A nanobody against the ascorbate-specific PTS EIIA component

The starting design is a 125-residue nanobody that sits, mainly through CDR2 and CDR3, on the ascorbate-specific PTS system EIIA component from Bacillales. Every structure and binding effect described here is computed, not measured.

Target sequence: MSLEMLTEDKINVKEYVATWEEAIKVAAQPLLDQAYFNPSYVDAMIDSVYRHGPYIVIAPEIAIAHARPNGNVNKVGLSLLKLHRHIDFGEKSHYASLIFVFSAVDTHSHLDILQSLARILGDVTTVNRLMQSQNAAEIVSIIKGVEQR

Starting nanobody: DVQLVESGGGLVQPGGSLRLSCAASGFTFSLYNMGWFRQAPGKEREFIGAITFLGQTAYYADSEQGRFTISRDNSKNTLYLQMNSLRPEDTAVYYCAKTPQLPINLGSPDEYDYWGQGTLVTVSS

Backbone model:
Amino acid sequence: MSLEMLTEDKINVKEYVATWEEAIKVAAQPLLDQAYFNPSYVDAMIDSVYRHGPYIVIAPEIAIAHARPNGNVNKVGLSLLKLHRHIDFGEKSHYASLIFVFSAVDTHSHLDILQSLARILGDVTTVNRLMQSQNAAEIVSIIKGVEQR
Amino acid sequence: DVQLVESGGGLVQPGGSLRLSCAASGFTFSLYNMGWFRQAPGKEREFIGAITFLGQTAYYADSEQGRFTISRDNSKNTLYLQMNSLRPEDTAVYYCAKTPQLPINLGSPDEYDYWGQGTLVTVSS
Repeated sequence: MSLEMLTEDKINVKEYVATWEEAIKVAAQPLLDQAYFNPSYVDAMIDSVYRHGPYIVIAPEIAIAHARPNGNVNKVGLSLLKLHRHIDFGEKSHYASLIFVFSAVDTHSHLDILQSLARILGDVTTVNRLMQSQNAAEIVSIIKGVEQR
Repeated sequence: DVQLVESGGGLVQPGGSLRLSCAASGFTFSLYNMGWFRQAPGKEREFIGAITFLGQTAYYADSEQGRFTISRDNSKNTLYLQMNSLRPEDTAVYYCAKTPQLPINLGSPDEYDYWGQGTLVTVSS
């Protein structure tokens, strides 16, 4: 199961955050605390949005924050911040309440992770259940239930 | 081998519409973001828009907002571009393109690793 790495300790549930920069920082914090990457990787994700726009918003309510590694990533990781009130990424209709952070050691393909994300996030019913979740344990349970089908 | 084959181009009068298709093979289509670009004679490739692998979100260049619609049918491995209210300035070769994985800048041609051969759209009164 490719999303087994998204454990309860990698998931934060909050009412809101003040800015999209803070959303990325809060979403990244569990991986940063566990040394999946250096603080410069968090800066790189934020800088990428400034330089290129919010292309990390991949669907309504869903963002996958990532950057190209530059010697600053130690482990492949996935974390999630779930917000009860979505955050605007500064441009028009780009917003998210499910903010994933993804890190990779190199630029190699991670197709198994992409397949798992597509299954879970491509289902409107599953996304709605995630958005209604009150805690990390509920989120893990929803993801496990979908992956077991 | 990755293949992208565009079709649906042709001659159309100003104000007309065309729907372009991009048939994809050689990769798991549903896992990749896809883009549309165009290239007029003597110009560099210009970003039109992109659609994410989830198929729910499309991003458009500011200049094309409102006239063009990108869609995909993952069951048919096909990407579409619906173009309405066409103008002579839209005359170009239209290309579909595939990203390798989680790209950072969907608007940059450098983010795309495979390209179709293109289909010509001519808008002439």

Numbering is sequential along each chain, not by an antibody scheme. In CDR2, Phe53 and Leu54 lie against target Ile58 and Ala118, while Thr52, Thr57 and Tyr59 hydrogen-bond to the target backbone. CDR3 runs past target His66, Ala67 and Arg68 and reaches target His52 and Tyr55. CDR1 rests on the target helix bearing Leu111 and Gln115. This design is the first lead, and all replacements are in the nanobody.

1. Leu54 to Gly comes out behind in the prediction. The leucine lies among target Ile58, Ala59, Ala118 and Leu121, whereas glycine only grazes Ile58, probably leaving this hydrophobic patch uncovered.

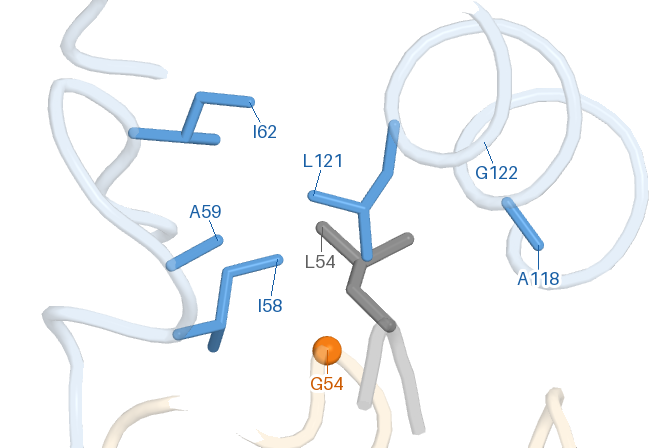
Leu54 to Gly, with the old side chain gray, the new residue orange and target residues, including Ile58, Ala118 and Leu121, blue. Only one of the repeated predictions is pictured each time, with dashes for its possible hydrogen bonds; the text goes by what most predictions agree on, which may be fewer bonds.

2. Ile104 to Tyr, in CDR3, leaves predicted affinity about the same. The ring keeps the contacts with target Ala67 and Arg68 and adds His66, but nanobody Leu102 loses its backbone hydrogen bond to that histidine. There seems to be room for extra bulk without any reward, and isoleucine stays.

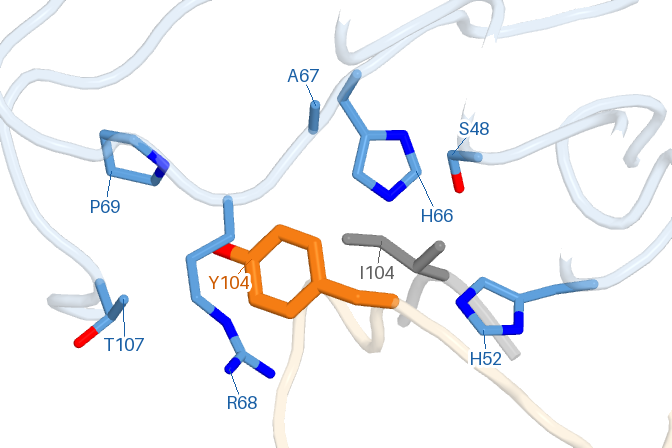
Ile104 to Tyr beside target His66, Ala67 and Arg68.

3. Tyr59 to Lys is predicted to be harmless, though no improvement. Lysine still lies against target Tyr55 but gives up His94 and the hydrogen bonds to the backbone of target Pro54 and Val57. New contacts from nanobody Gln56 and Ala58 may compensate. The current lead keeps tyrosine.

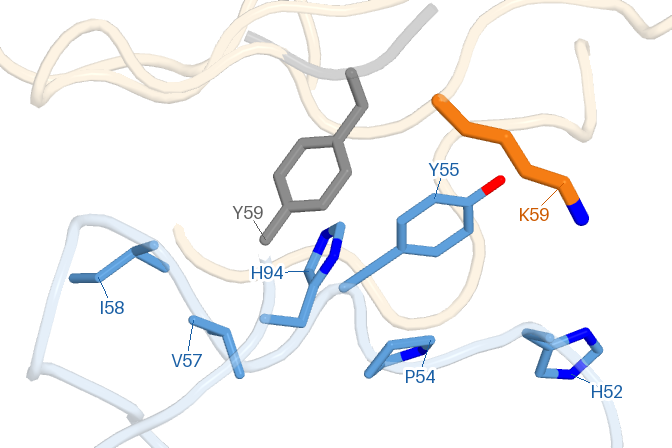
Tyr59 to Lys near target Pro54, Tyr55, Val57 and His94.

4. Ile104 to Gly gives a poorer predicted binder. Packing against target Ala67 and Arg68 disappears, and nanobody Leu102 and Pro103 both lose their backbone hydrogen bonds to target His66. A substantial side chain here probably helps seat the neighbouring loop.

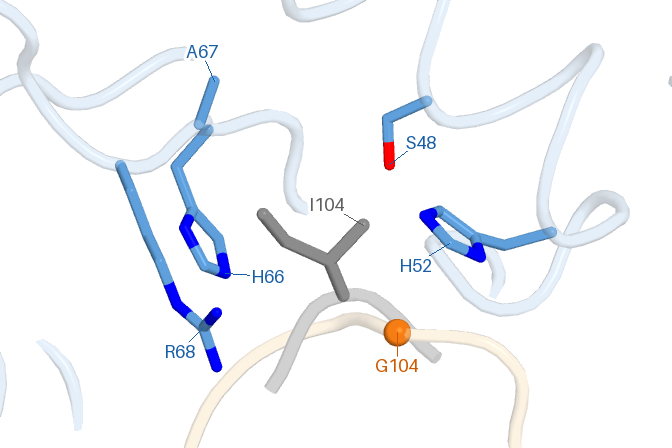
Ile104 to Gly with target His52, His66, Ala67 and Arg68.

5. Tyr59 to Asn together with Glu111 to Lys is a large predicted loss. The mutant cannot be placed reliably on the target, so its contacts are unknown. In the current lead, Glu111 of CDR3 forms a salt bridge with target Arg68, which lysine could repel, but the two replacements cannot be judged separately.

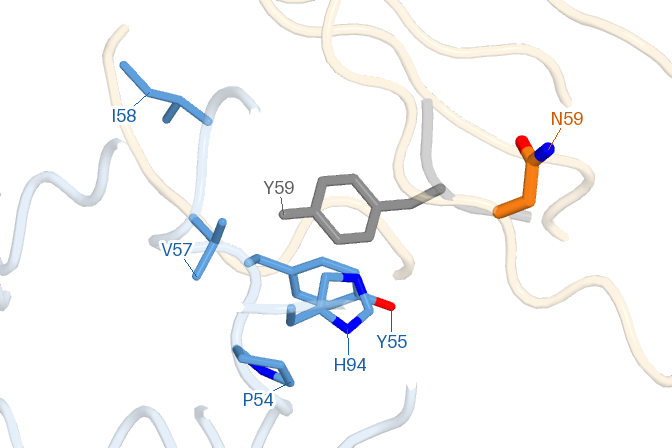
Tyr59 to Asn, laid onto the earlier design's pose, near target Pro54, Tyr55 and His94.

6. With Asn105 to Leu, predicted affinity is lower. Leucine still touches target His52 but cannot hydrogen-bond to it as the amide does, and the backbone bond from nanobody Leu102 to target His66 also goes. This spot appears to prefer a polar partner.

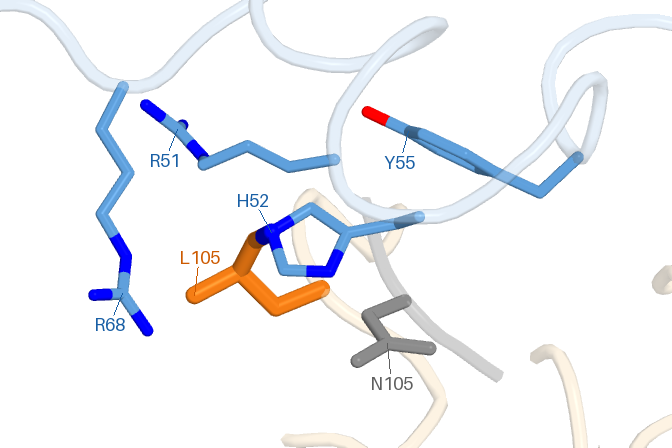
Asn105 to Leu beside target Arg51, His52 and Tyr55.

7. Thr57 to Met is a predicted gain. Threonine's hydrogen bond to the backbone of target Ala59 gives way to packing along target Ile58, Ala59 and Pro60. The long, flexible side chain plausibly earns more by covering this nonpolar stretch than the bond provides. This mutant becomes the current lead.

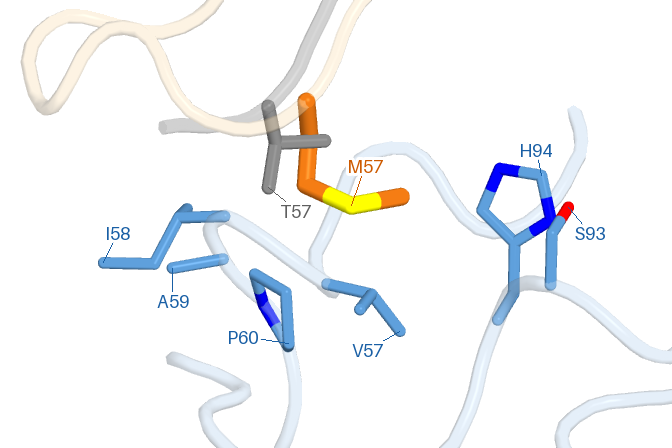
Thr57 to Met alongside target Ile58, Ala59 and Pro60.

8. Gln56 to Leu with Ile104 to Leu comes out ahead in the prediction, and both are carried forward. Leu56 keeps glutamine's contact with target Ala59 but drops Pro60, while position 104 touches target His66, Ala67 and Arg68 before and after. Nanobody Leu54 also picks up target Ala118. A more hydrophobic CDR2 may help, though this pair alone cannot assign the credit.

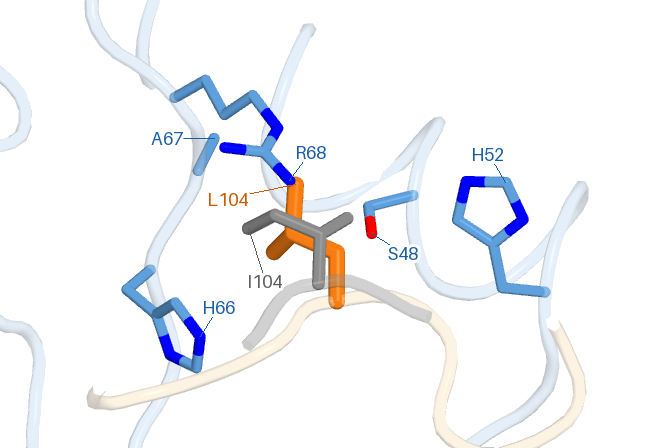
Ile104 to Leu against target His66, Ala67 and Arg68.

9. Pro103 to Asn is predicted to be harmful. Proline's backbone hydrogen-bonds to target His66, whereas asparagine finds no lasting contact, and nanobody Gln101 comes away from target Leu111 and Leu114. The ring probably holds CDR3 in a shape that presents its backbone to the target.

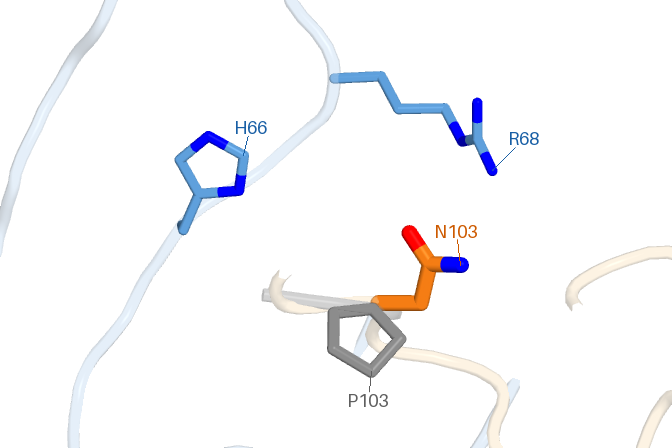
Pro103 to Asn near target His66 and Arg68.

10. Thr52 to Val plus Leu54 to Ile makes a far poorer predicted binder. Valine still touches target Ile58 but lacks the hydroxyl that bonds to its backbone. Ile54 trades target Gly122 for Ile58, and the bond from nanobody Pro103 to target His66 is lost. The missing hydroxyl, the altered branching or both could be responsible.

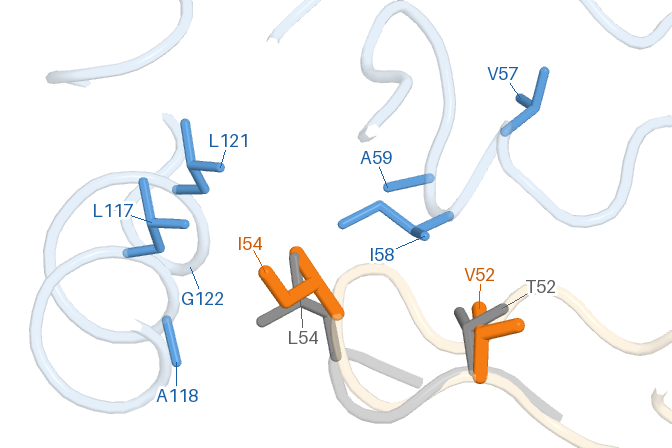
Thr52 to Val and Leu54 to Ile among target Ile58, Ala118, Leu121 and Gly122.

11. Gln101 to Phe with Leu104 to Ser falls behind in the prediction. Glutamine hydrogen-bonds to target Ser109 and the His110 backbone and lies against target Leu111 and Leu114, while phenylalanine meets only His110. Serine abandons the target stretch from His66 to Arg68, recalling glycine at this position, although either replacement could account for the result.

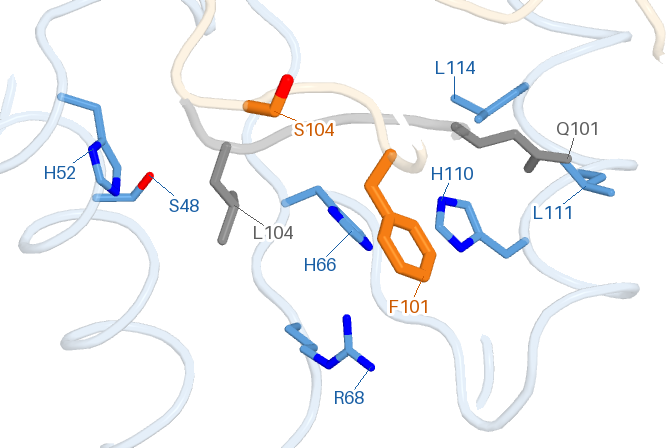
Gln101 to Phe and Leu104 to Ser with target His66, Arg68, His110 and Leu111.

12. Gln101 to Pro raises predicted affinity and joins the current lead. Proline rests on target Ser109 and Leu111 and makes neither of glutamine's hydrogen bonds, so the contacts do not explain the gain. Stiffening CDR3 in its bound shape is one possibility.

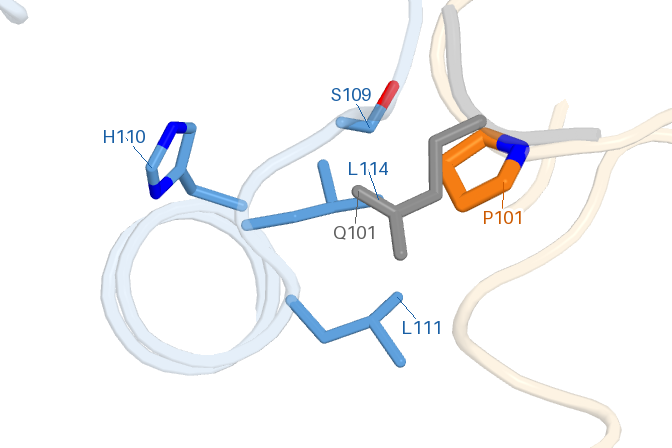
Gln101 to Pro beside target Ser109, His110, Leu111 and Leu114.

13. Leu106 to Tyr, in CDR3, is a predicted loss. Both side chains lean on target Tyr55 and no other contact changes, leaving the cause unclear. The larger, more polar ring may simply fit less well.

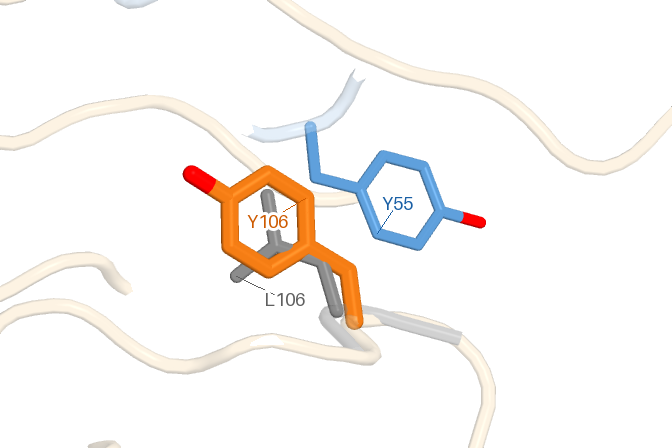
Leu106 to Tyr next to target Tyr55.

14. After Leu56 to Ile, predicted affinity is much lower. The contact moves from target Ala59 to Pro60, and nanobody Leu54 shifts from target Gly122 to Ile58. These are modest changes for so large an effect, but branching next to the backbone may distort the CDR2 turn.

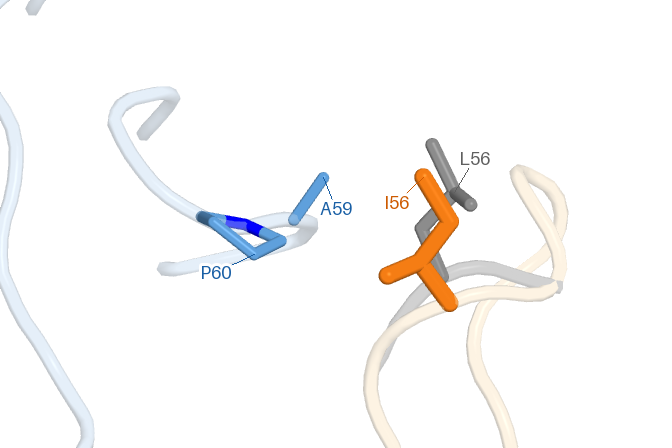
Leu56 to Ile beside target Ala59 and Pro60.

15. Leu54 to Ile with Tyr59 to Gln comes out far behind in the prediction. Ile54 keeps target Leu121 but leaves Ala118 and Gly122 for Ile58 and Ala59. Gln59 retains the bond to the backbone of target Val57 but not Pro54, and nanobody Asn105 loses its bond to target His52. Both mutants carrying Ile54 fare very badly, which makes it a suspect, though it is never tested alone.

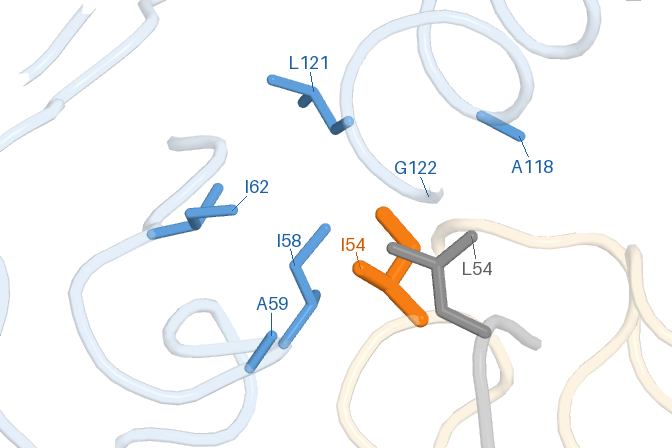
Leu54 to Ile among target Ile58, Ala59, Ala118 and Leu121.

16. Leu104 to Ile, a return to the starting residue, makes no clear difference in the prediction, so leucine stays. Isoleucine keeps target Arg68 and exchanges His66 and Ala67 for His52. The tie suggests that nanobody Leu56 supplies most of the predicted gain in mutant 8.

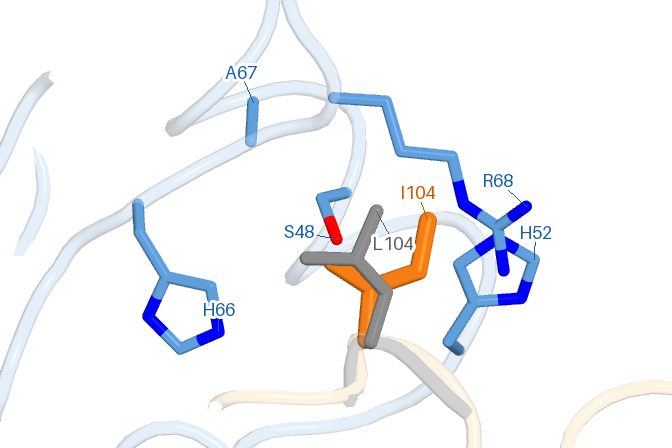
Leu104 to Ile with target His52, His66, Ala67 and Arg68.

17. Leu31 to Tyr, in CDR1, yields a poorer predicted binder. Tyrosine keeps target Gln115 but reaches Ala118 in place of Leu114, and nanobody Met57 loses touch with target Ile58. The aliphatic side chain seems better matched to this face of the helix.

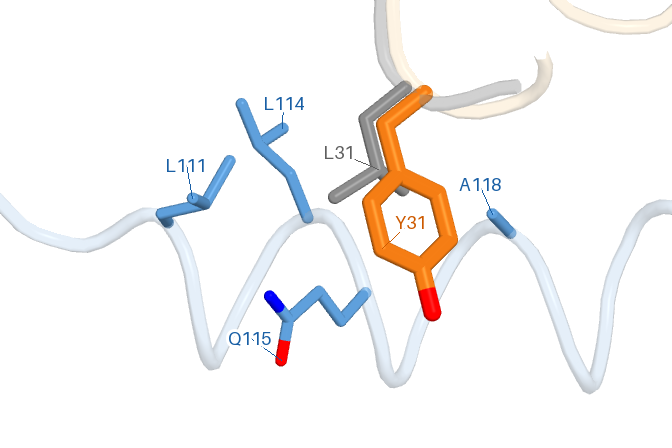
Leu31 to Tyr against target Leu114, Gln115 and Ala118.

18. Glu111 to Ser is predicted to be about neutral, and the current lead stands. The salt bridge to target Arg68 goes, with no stable contact in its place. That ion pair apparently adds little, as is common when charges remain exposed to water.

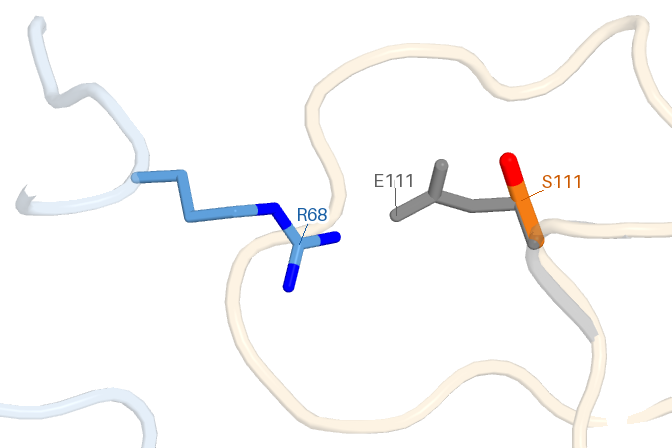
Glu111 to Ser near target Arg68.

The best design overall is mutant 12, carrying Gln56 to Leu, Thr57 to Met, Gln101 to Pro and Ile104 to Leu. It is a far better predicted binder than the start, and its interface is modelled with confidence.

Final nanobody: DVQLVESGGGLVQPGGSLRLSCAASGFTFSLYNMGWFRQAPGKEREFIGAITFLGLMAYYADSEQGRFTISRDNSKNTLYLQMNSLRPEDTAVYYCAKTPPLPLNLGSPDEYDYWGQGTLVTVSS

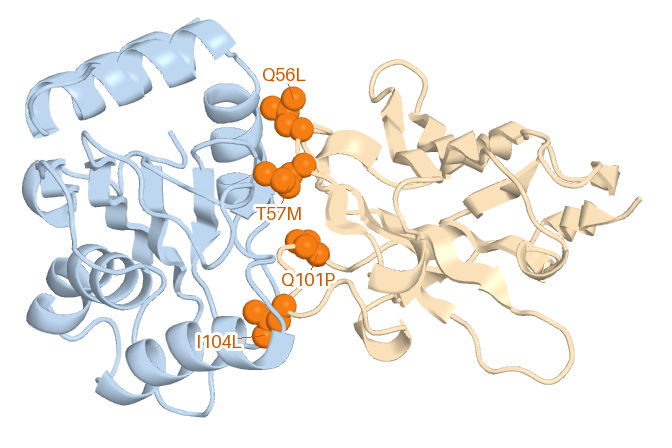
The final complex, with the target pale blue, the nanobody pale orange and the side chains that differ from the start as orange spheres.

Against this target, the predictions favor a hydrophobic CDR2. Nanobody Leu54 covers the target helix at Ala118, Leu121 and Gly122, while nanobody Leu56 and Met57 cover the target stretch from Ile58 to Pro60. Nanobody Thr52 and Tyr59 add hydrogen bonds to the target backbone, although the first is never tested alone and the second can give way to lysine in the starting design. In CDR1, leucine is preferred to tyrosine at 31.

In CDR3, the predictions favor prolines at 101 and 103, with the loop's backbone bonded to target His66. They also favor a sizeable side chain at 104 against target Arg68, where leucine, isoleucine and tyrosine all serve, a hydrogen-bonding Asn105 for target His52, and Leu106 on target Tyr55. The charge on nanobody Glu111 looks dispensable, though reversing it may not be safe.

The nanobody replacements to avoid, on these predictions, are glycine at 54 or 104, isoleucine at 56 and probably at 54, asparagine at 103, leucine at 105, and tyrosine at 31 or 106. In CDR2 especially, being hydrophobic does not appear to be enough, since even swapping Leu56 for its isomer brings a large predicted loss.